Researcher: The target is a peptidase M48 domain-containing protein from Pyrinomonas: MSLAERAIEEFGTRDVHEMARRAGVRIVFERWPLVSVGECETGLIRVNQTALERASEDAGWFSREGLERLIIAHELGHLLAAKWVEGEDHSEALVHDFVRELLDLPFAPTECERLWKR

The starting nanobody, numbered sequentially, is: QVQLVESGGGLVQPGGSLRLSCAASGFPFFFLYLNWYRQVPGQGLEWVTSIDLFGDTDYADSVKGRFTVSRDNPKSTVSLQMNSLKPEDTGVYYCMAINAFRPRNRHWGQGTQVTVSS

Computed backbone of the complex, before any changes:
Amino acid sequence: MSLAERAIEEFGTRDVHEMARRAGVRIVFERWPLVSVGECETGLIRVNQTALERASEDAGWFSREGLERLIIAHELGHLLAAKWVEGEDHSEALVHDFVRELLDLPFAPTECERLWKR
Amino acid sequence: QVQLVESGGGLVQPGGSLRLSCAASGFPFFFLYLNWYRQVPGQGLEWVTSIDLFGDTDYADSVKGRFTVSRDNPKSTVSLQMNSLKPEDTGVYYCMAINAFRPRNRHWGQGTQVTVSS
């Protein structure tokens, strides 16, 4: 069972906002220099509103809503991996697979853009 | 794990041009902040240019107007067009990537040699 399958089964949703809520994780939107897009700690996801605002200004690679969902999914992946998976808590590969599966993302970078603009 | 491979270095006369390329793998390219650094003989490691998630660029004063950084997200590459090359541009040029979710982790390529000499 993948991390995403476990999360969907445990929390009964694929919606990242609802999943965070059901997992007891608060989401806050704050501004900081665009050197990162999100951060997390136990019970908290911080989303960089500067990144979301830049996405709103550029119709390039991300819609604001798509980038927001992706940031939240990524940080949820880290929090759930830390909670449920023994071992390497710095595994971006595991979190990547979580995000890709949870958001039903395509495997090519250009296809991700199409999904998030919907 | 982000992996970076530079290419395009070589020997060129003053006033000439070179185009460096850096191929990235192991992480979704859309979320990499991309940078070029150089090691000039007799000096420490020097920042040259950066390009963020949205294509916004910044340049060291010593290269403004002569160097142009660009990214090609579908091909997972970042490029450095170097024009009007001077002997003081001689050095090893490194591609560096920062994962926008974990900005403390810097990922470096192996470097490519640029030599500007008569």

Modeller: Every structure here, and every gain, loss or tie, is a computational estimate rather than a measurement.

Researcher: What do the nanobody mutations Y33W, F54R and R102N do? Tyr33 touches target Val35, Phe54 contacts target Leu34, Arg54 and Ala55, and Arg102 hydrogen-bonds to target His78.

Modeller: They give a predicted loss, with no reliable pose. Putting arginine beside the target's Arg54 may cause repulsion.

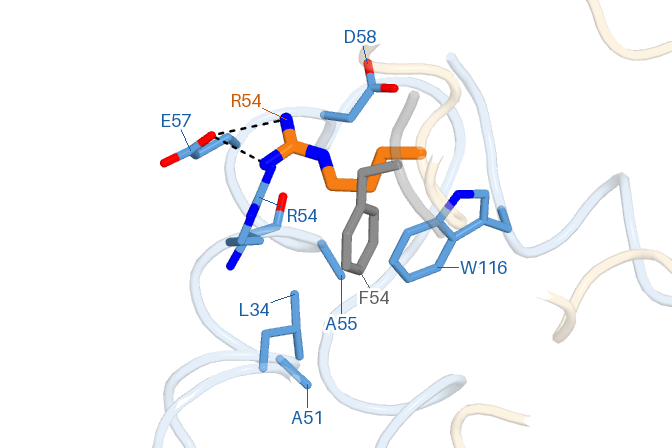
F54R near target Leu34, Arg54 and Ala55, with the old side chain gray, the new orange and target residues blue. Only one of the repeated predictions is pictured each time, with dashes for its possible hydrogen bonds; the text counts only contacts that most of the models share.

Researcher: And Y33R, F101Y and R102Y? Phe101, in CDR3, rests against target Val37, Ile71 and His74.

Modeller: That variant is a poorer predicted binder, and its placement is uncertain. An added hydroxyl might suit Phe101's largely nonpolar surroundings badly.

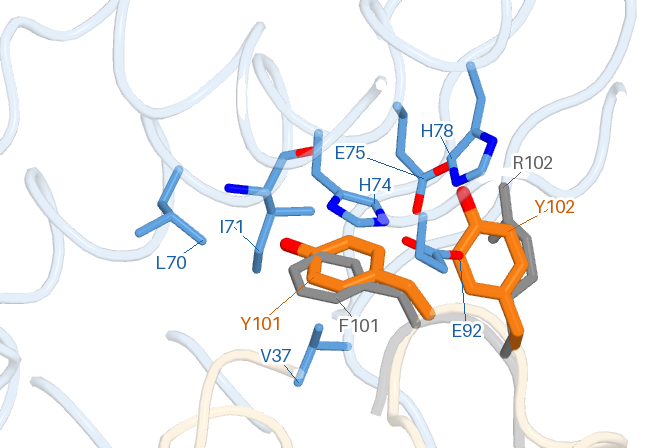
F101Y and R102Y overlaid on the parent's pose, near target Val37, Ile71, His74 and His78.

Researcher: What about D56G, N99D and N105P? Asp56 forms a salt bridge with target Arg54, Asn99 grazes target Glu92, and Asn105 has no stable contact.

Modeller: Predicted binding is about unchanged, so the parent stays. The binder's Asp52 takes over the bridge, perhaps compensating, while Asp99 sits near the like-charged Glu92.

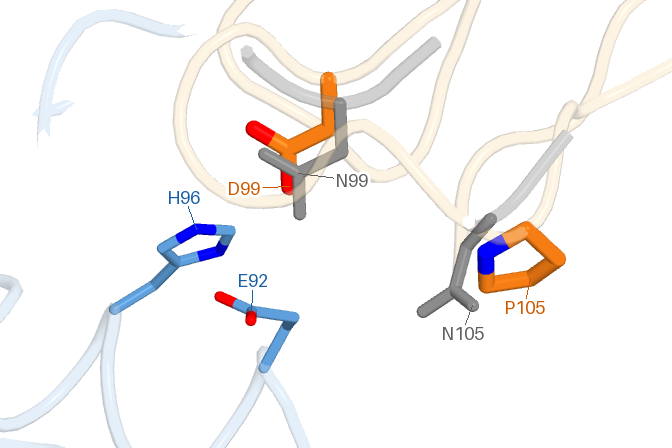
N99D and N105P with target Glu92 and His96.

Researcher: How about D52E, A100S and R104E? Asp52 brushes target Leu34, Ala100 touches target Val37 and hydrogen-bonds to it backbone to backbone, and Arg104 has no steady partner.

Modeller: The model gives roughly a tie, and nothing carries forward. Glu52 contacts Leu34 and pairs with target Arg54. Ser100 keeps the backbone bond, which needs no particular side chain.

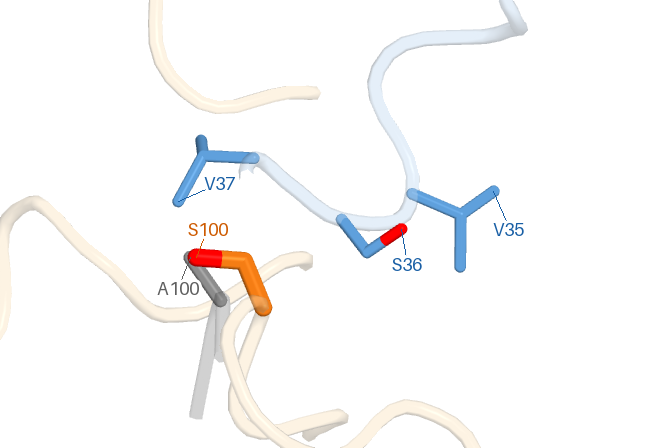
A100S beside target Val35, Ser36 and Val37.

Researcher: Take F30R, Y33S and L53V. Phe30, in CDR1, leans on target Trp61 and Phe62, while Leu53 just reaches target Val37.

Modeller: These are expected to reduce affinity. No dependable pose emerges, but shrinking two side chains and charging a third could weaken nonpolar packing.

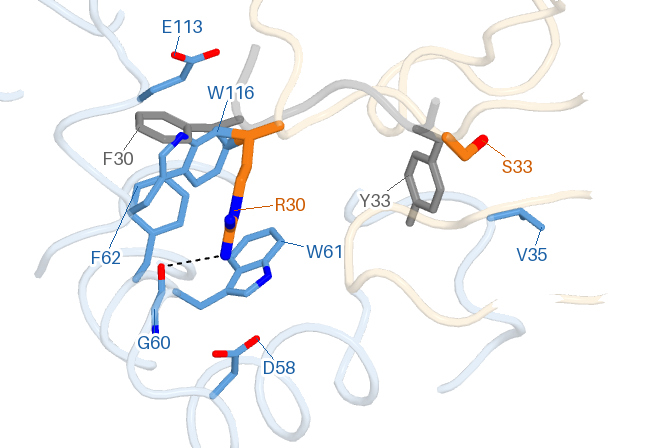
F30R and Y33S with target Val35, Trp61 and Phe62.

Researcher: What of F31E, A100M and P103Y? Phe31 contacts target Phe62, Leu67 and Leu70, and Pro103 touches target Ser36.

Modeller: Expected affinity holds about level, and the parent remains. Glu31 hydrogen-bonds to target His74, Met100 keeps the backbone bond, and Tyr103 makes little contact. The binder's Leu53 and Phe54 now reach Phe62, possibly offsetting the lost packing.

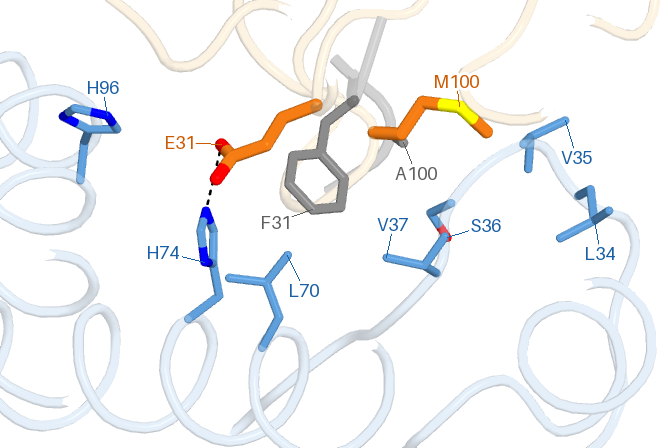
A100M and F31E with target Val37, Leu70 and His74.

Researcher: And L53W, A100V and F101Y, all at positions that meet target Val37?

Modeller: The variant is less likely to bind, by the model, which cannot place it confidently. Three larger side chains might crowd that spot.

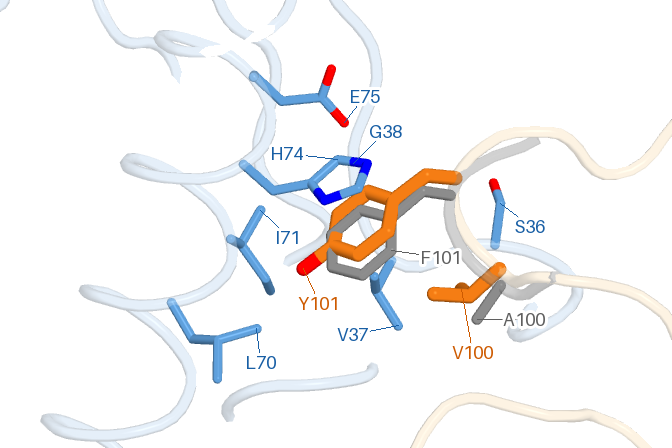
F101Y and A100V overlaid on the parent's pose, near target Val37, Ile71 and His74.

Researcher: What happens with G26A, P28R and D52V? Gly26 has no lasting contact, Pro28 skims target His96, and Asp52 skims target Leu34.

Modeller: A predicted loss, without a trustworthy pose. Such sparse contacts don't explain it, though replacing glycine and proline could reshape CDR1.

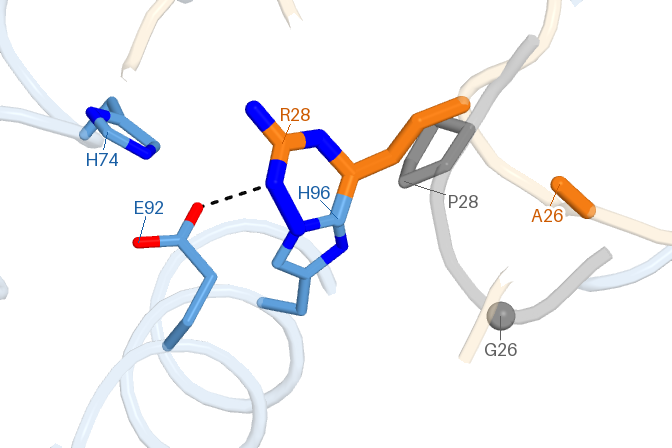
P28R and G26A with target His74, Glu92 and His96.

Researcher: Consider F30I, N99S and R102D, at positions touching target Trp61 and Phe62, Glu92, and His78 respectively.

Modeller: Affinity is expected to fall, and the geometry is unresolved. Aspartate is short and negative, so it probably cannot replace Arg102 near the acidic Glu92.

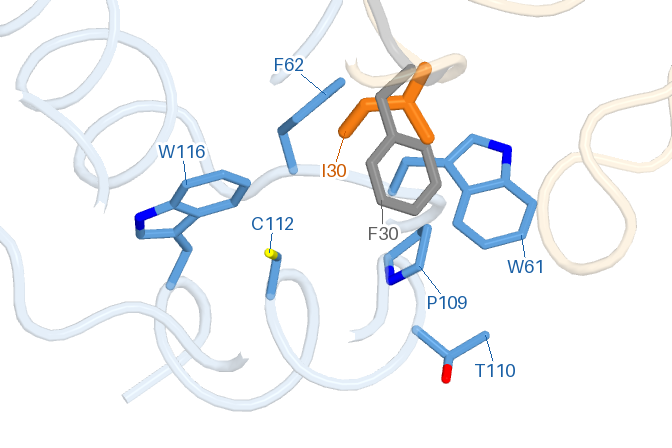
F30I overlaid on the parent's pose, near target Trp61, Phe62 and Trp116.

Researcher: How do D56R, D58S and A100G fare? Asp56 pairs with target Arg54, Ala100 bonds to target Val37, and the binder's Asp58 has no regular contact.

Modeller: They make a poorer predicted binder with no clear pose. Arg56 may repel Arg54, and glycine may loosen CDR3.

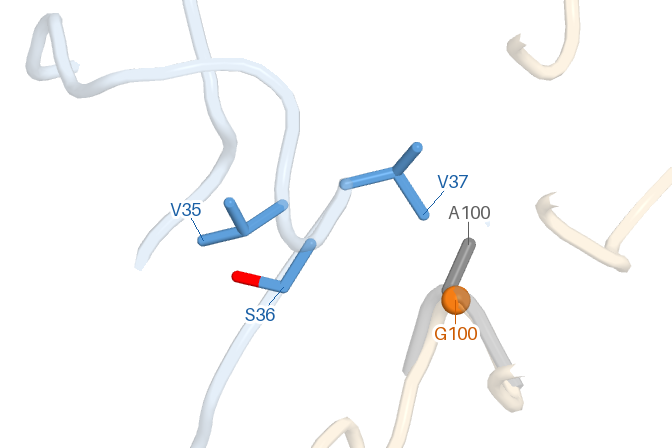
A100G beside target Val35, Ser36 and Val37.

Researcher: And F27V, F30I and R102Y? Phe27 lies against target Glu92 and His96, and the other two cover target Trp61, Phe62 and His78.

Modeller: The model rates binding less likely and settles on no pose. Short, branched side chains may not reach as far as those CDR1 rings.

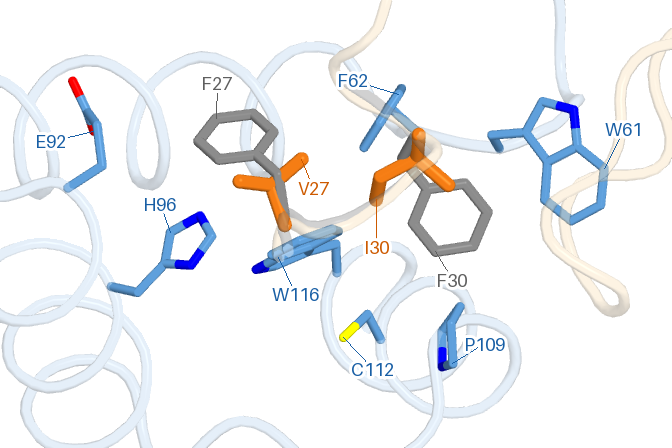
F30I and F27V overlaid on the parent's pose, near target Trp61, Phe62, Glu92 and His96.

Researcher: What about F27L, F54Y and F101L? These phenylalanines contact patches around target His96, Leu34 and Ile71 respectively.

Modeller: Even these conservative mutations bring a predicted loss and an uncertain pose. Exact shape may matter at one or more of the sites.

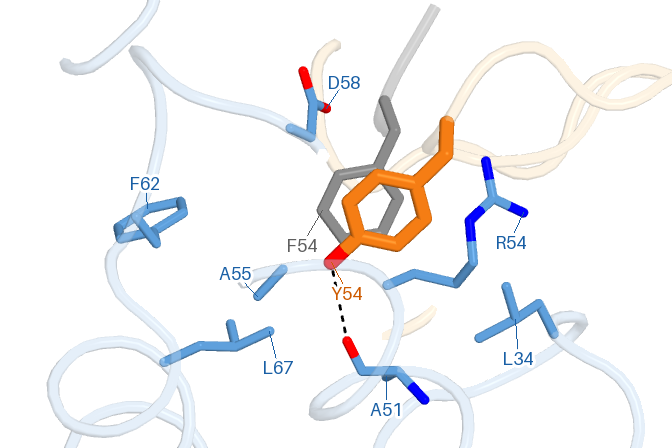
F54Y among target Leu34, Arg54, Ala55 and Phe62.

Researcher: Then F54H, R102M and P103S, where the parent touches target Leu34, Arg54 and Ala55, then His78, then Ser36?

Modeller: They are expected to reduce affinity, with no convincing placement. Histidine is more polar than phenylalanine, and methionine lacks arginine's hydrogen-bond donors; either could contribute.

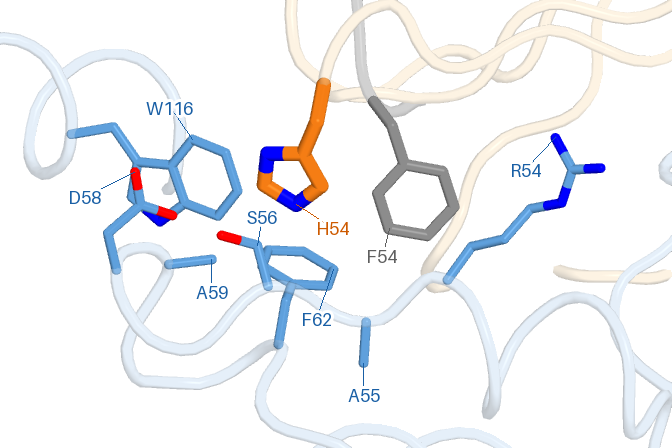
F54H near target Arg54, Ala55 and Phe62.

Researcher: What do F30L, Y33H and N99D do? Phe30 sits on target Trp61 and Phe62, Tyr33 on target Val35, and Asn99 at the edge of target Glu92.

Modeller: They give a large predicted gain, and this becomes the parent. Leu30 contacts target Phe62 and Trp116, His33 hydrogen-bonds to Val35's backbone, and the binder's Leu53 and Phe54 reach Phe62. The new bond and rearranged packing plausibly help, though no mutation is isolated. Asp99 still faces a like charge and earlier appeared in a tie, so it is a less obvious contributor.

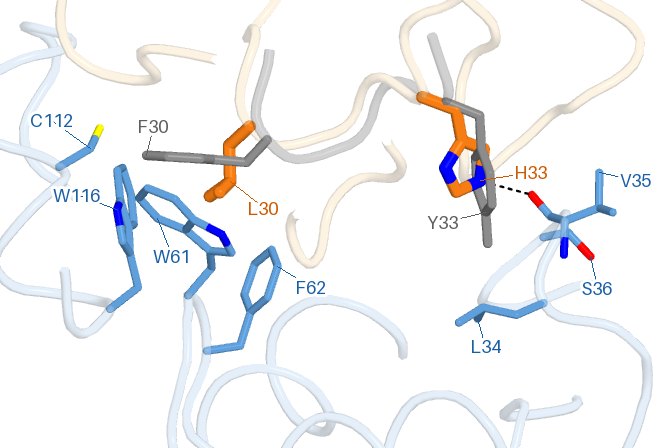
F30L and Y33H with target Val35, Phe62 and Trp116.

Researcher: From there, what of F31Y, D56G and R104S? Phe31 now touches target Leu70, Asp56 pairs with target Arg54, and Arg104 has no consistent contact.

Modeller: This is a better predicted binder, and all three carry into the new parent. Tyr31 keeps Leu70 and adds target His96, which may explain the gain. The binder's Asp52 again takes over the salt bridge.

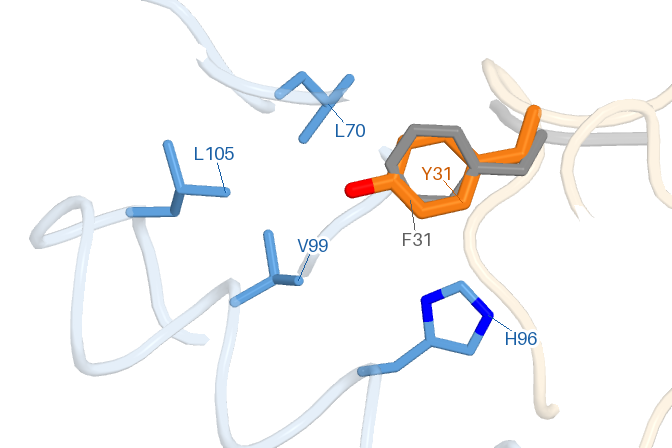
F31Y with target Leu70, His96, Val99 and Leu105.

Researcher: And F29M, Y31L and A100Q? Phe29 has no steady partner, Tyr31 spans target Leu70 and His96, and Ala100 bonds to target Val37's backbone.

Modeller: The predicted loss is large. Gln100 keeps the backbone bond, but Leu31 misses His96. The binder also loses His33's hydrogen bond and its contacts from Leu30 to target Trp61 and Leu53 to target Leu34, suggesting that the disturbance spreads.

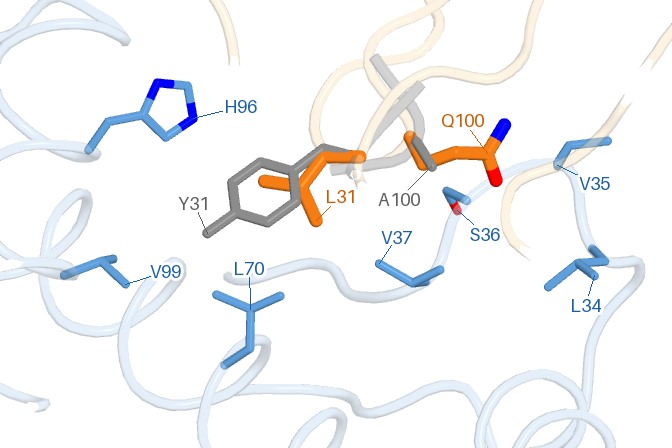
A100Q and Y31L with target Val37, Leu70 and His96.

Researcher: How about F27V, F54L and R102Y? Phe27 touches target His96. Phe54 nestles among target Leu34, Ala51, Arg54, Ala55, Phe62 and Leu67. Arg102 hydrogen-bonds to target His78 and forms a salt bridge with target Glu92.

Modeller: That variant is far less likely to bind, by the model. The pose shifts, Val27 loses steady contact, and Leu54 no longer reaches Ala55 or Leu67. Tyr102 keeps a bond to His78 but cannot form the salt bridge. Lost packing and charge pairing may both contribute.

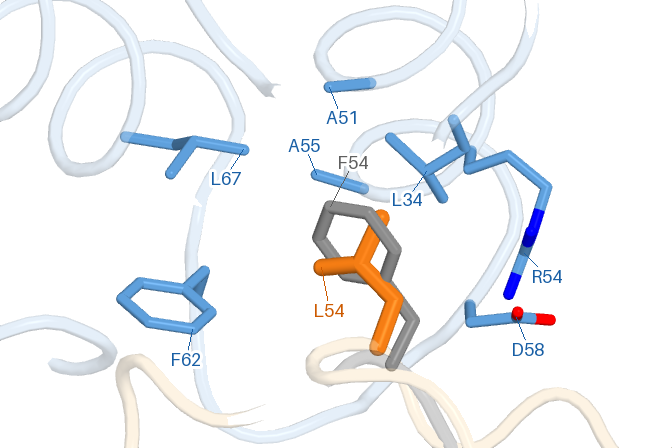
F54L among target Leu34, Ala51, Arg54, Ala55, Phe62 and Leu67.

Researcher: What about H33S, D99Y and F101G? His33 bonds to target Val35, Asp99 lies near target Glu92, and Phe101 contacts target Val37, Leu70, Ile71 and His74.

Modeller: They are expected to reduce affinity sharply, and no credible pose remains. Glycine would leave Phe101's pocket empty, and serine may be too short to reach Val35.

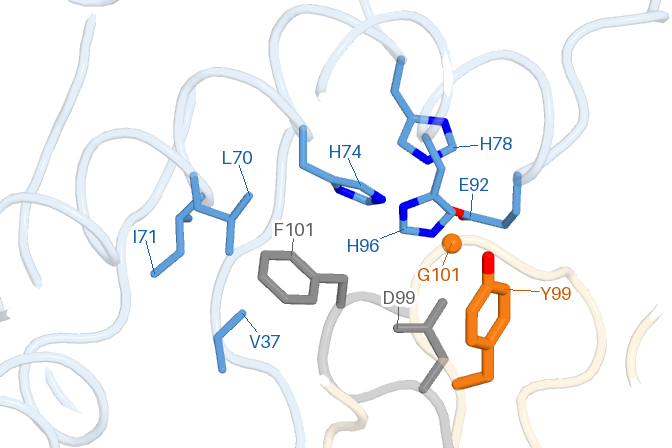
F101G and D99Y overlaid on the parent's pose, near target Val37, Ile71, His74 and Glu92.

Researcher: Which design is best overall?

Modeller: The one carrying F30L, F31Y, Y33H, D56G, N99D and R104S. It is a far better predicted binder than the start, with moderate confidence in its interface: QVQLVESGGGLVQPGGSLRLSCAASGFPFLYLHLNWYRQVPGQGLEWVTSIDLFGGTDYADSVKGRFTVSRDNPKSTVSLQMNSLKPEDTGVYYCMAIDAFRPSNRHWGQGTQVTVSS

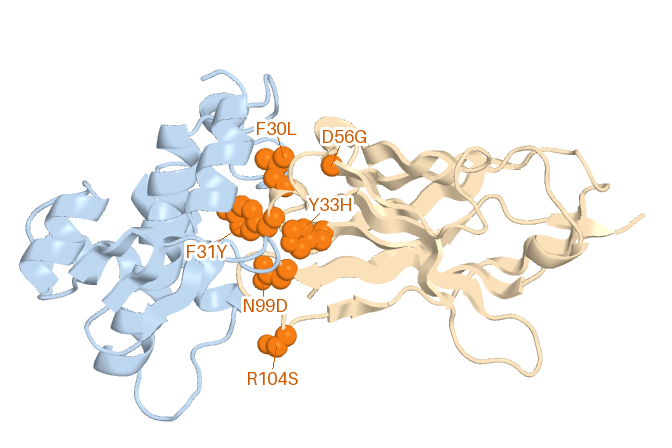
The final complex, target pale blue and binder pale orange, with side chains that differ from the start as orange spheres.

Researcher: So what does this target want?

Modeller: The predictions favor phenylalanine at binder positions 54 and 101, filling largely nonpolar pockets around target Leu34 and Phe62, and Val37 and Ile71. In CDR1 they favor Leu30 against target Trp61, Phe62 and Trp116, with the rings of Phe27 and Tyr31 against target His96.

The favored polar anchors are His33 to the backbone of target Val35, Ala100's backbone to target Val37, Arg102 to target His78 and Glu92, and an acid such as Asp52 opposite target Arg54.

They argue against positive charge facing Arg54, short branched residues at 27 and 30, and replacing Phe54, Phe101 or Arg102. Since mutations always came in groups, each single-position preference remains an inference.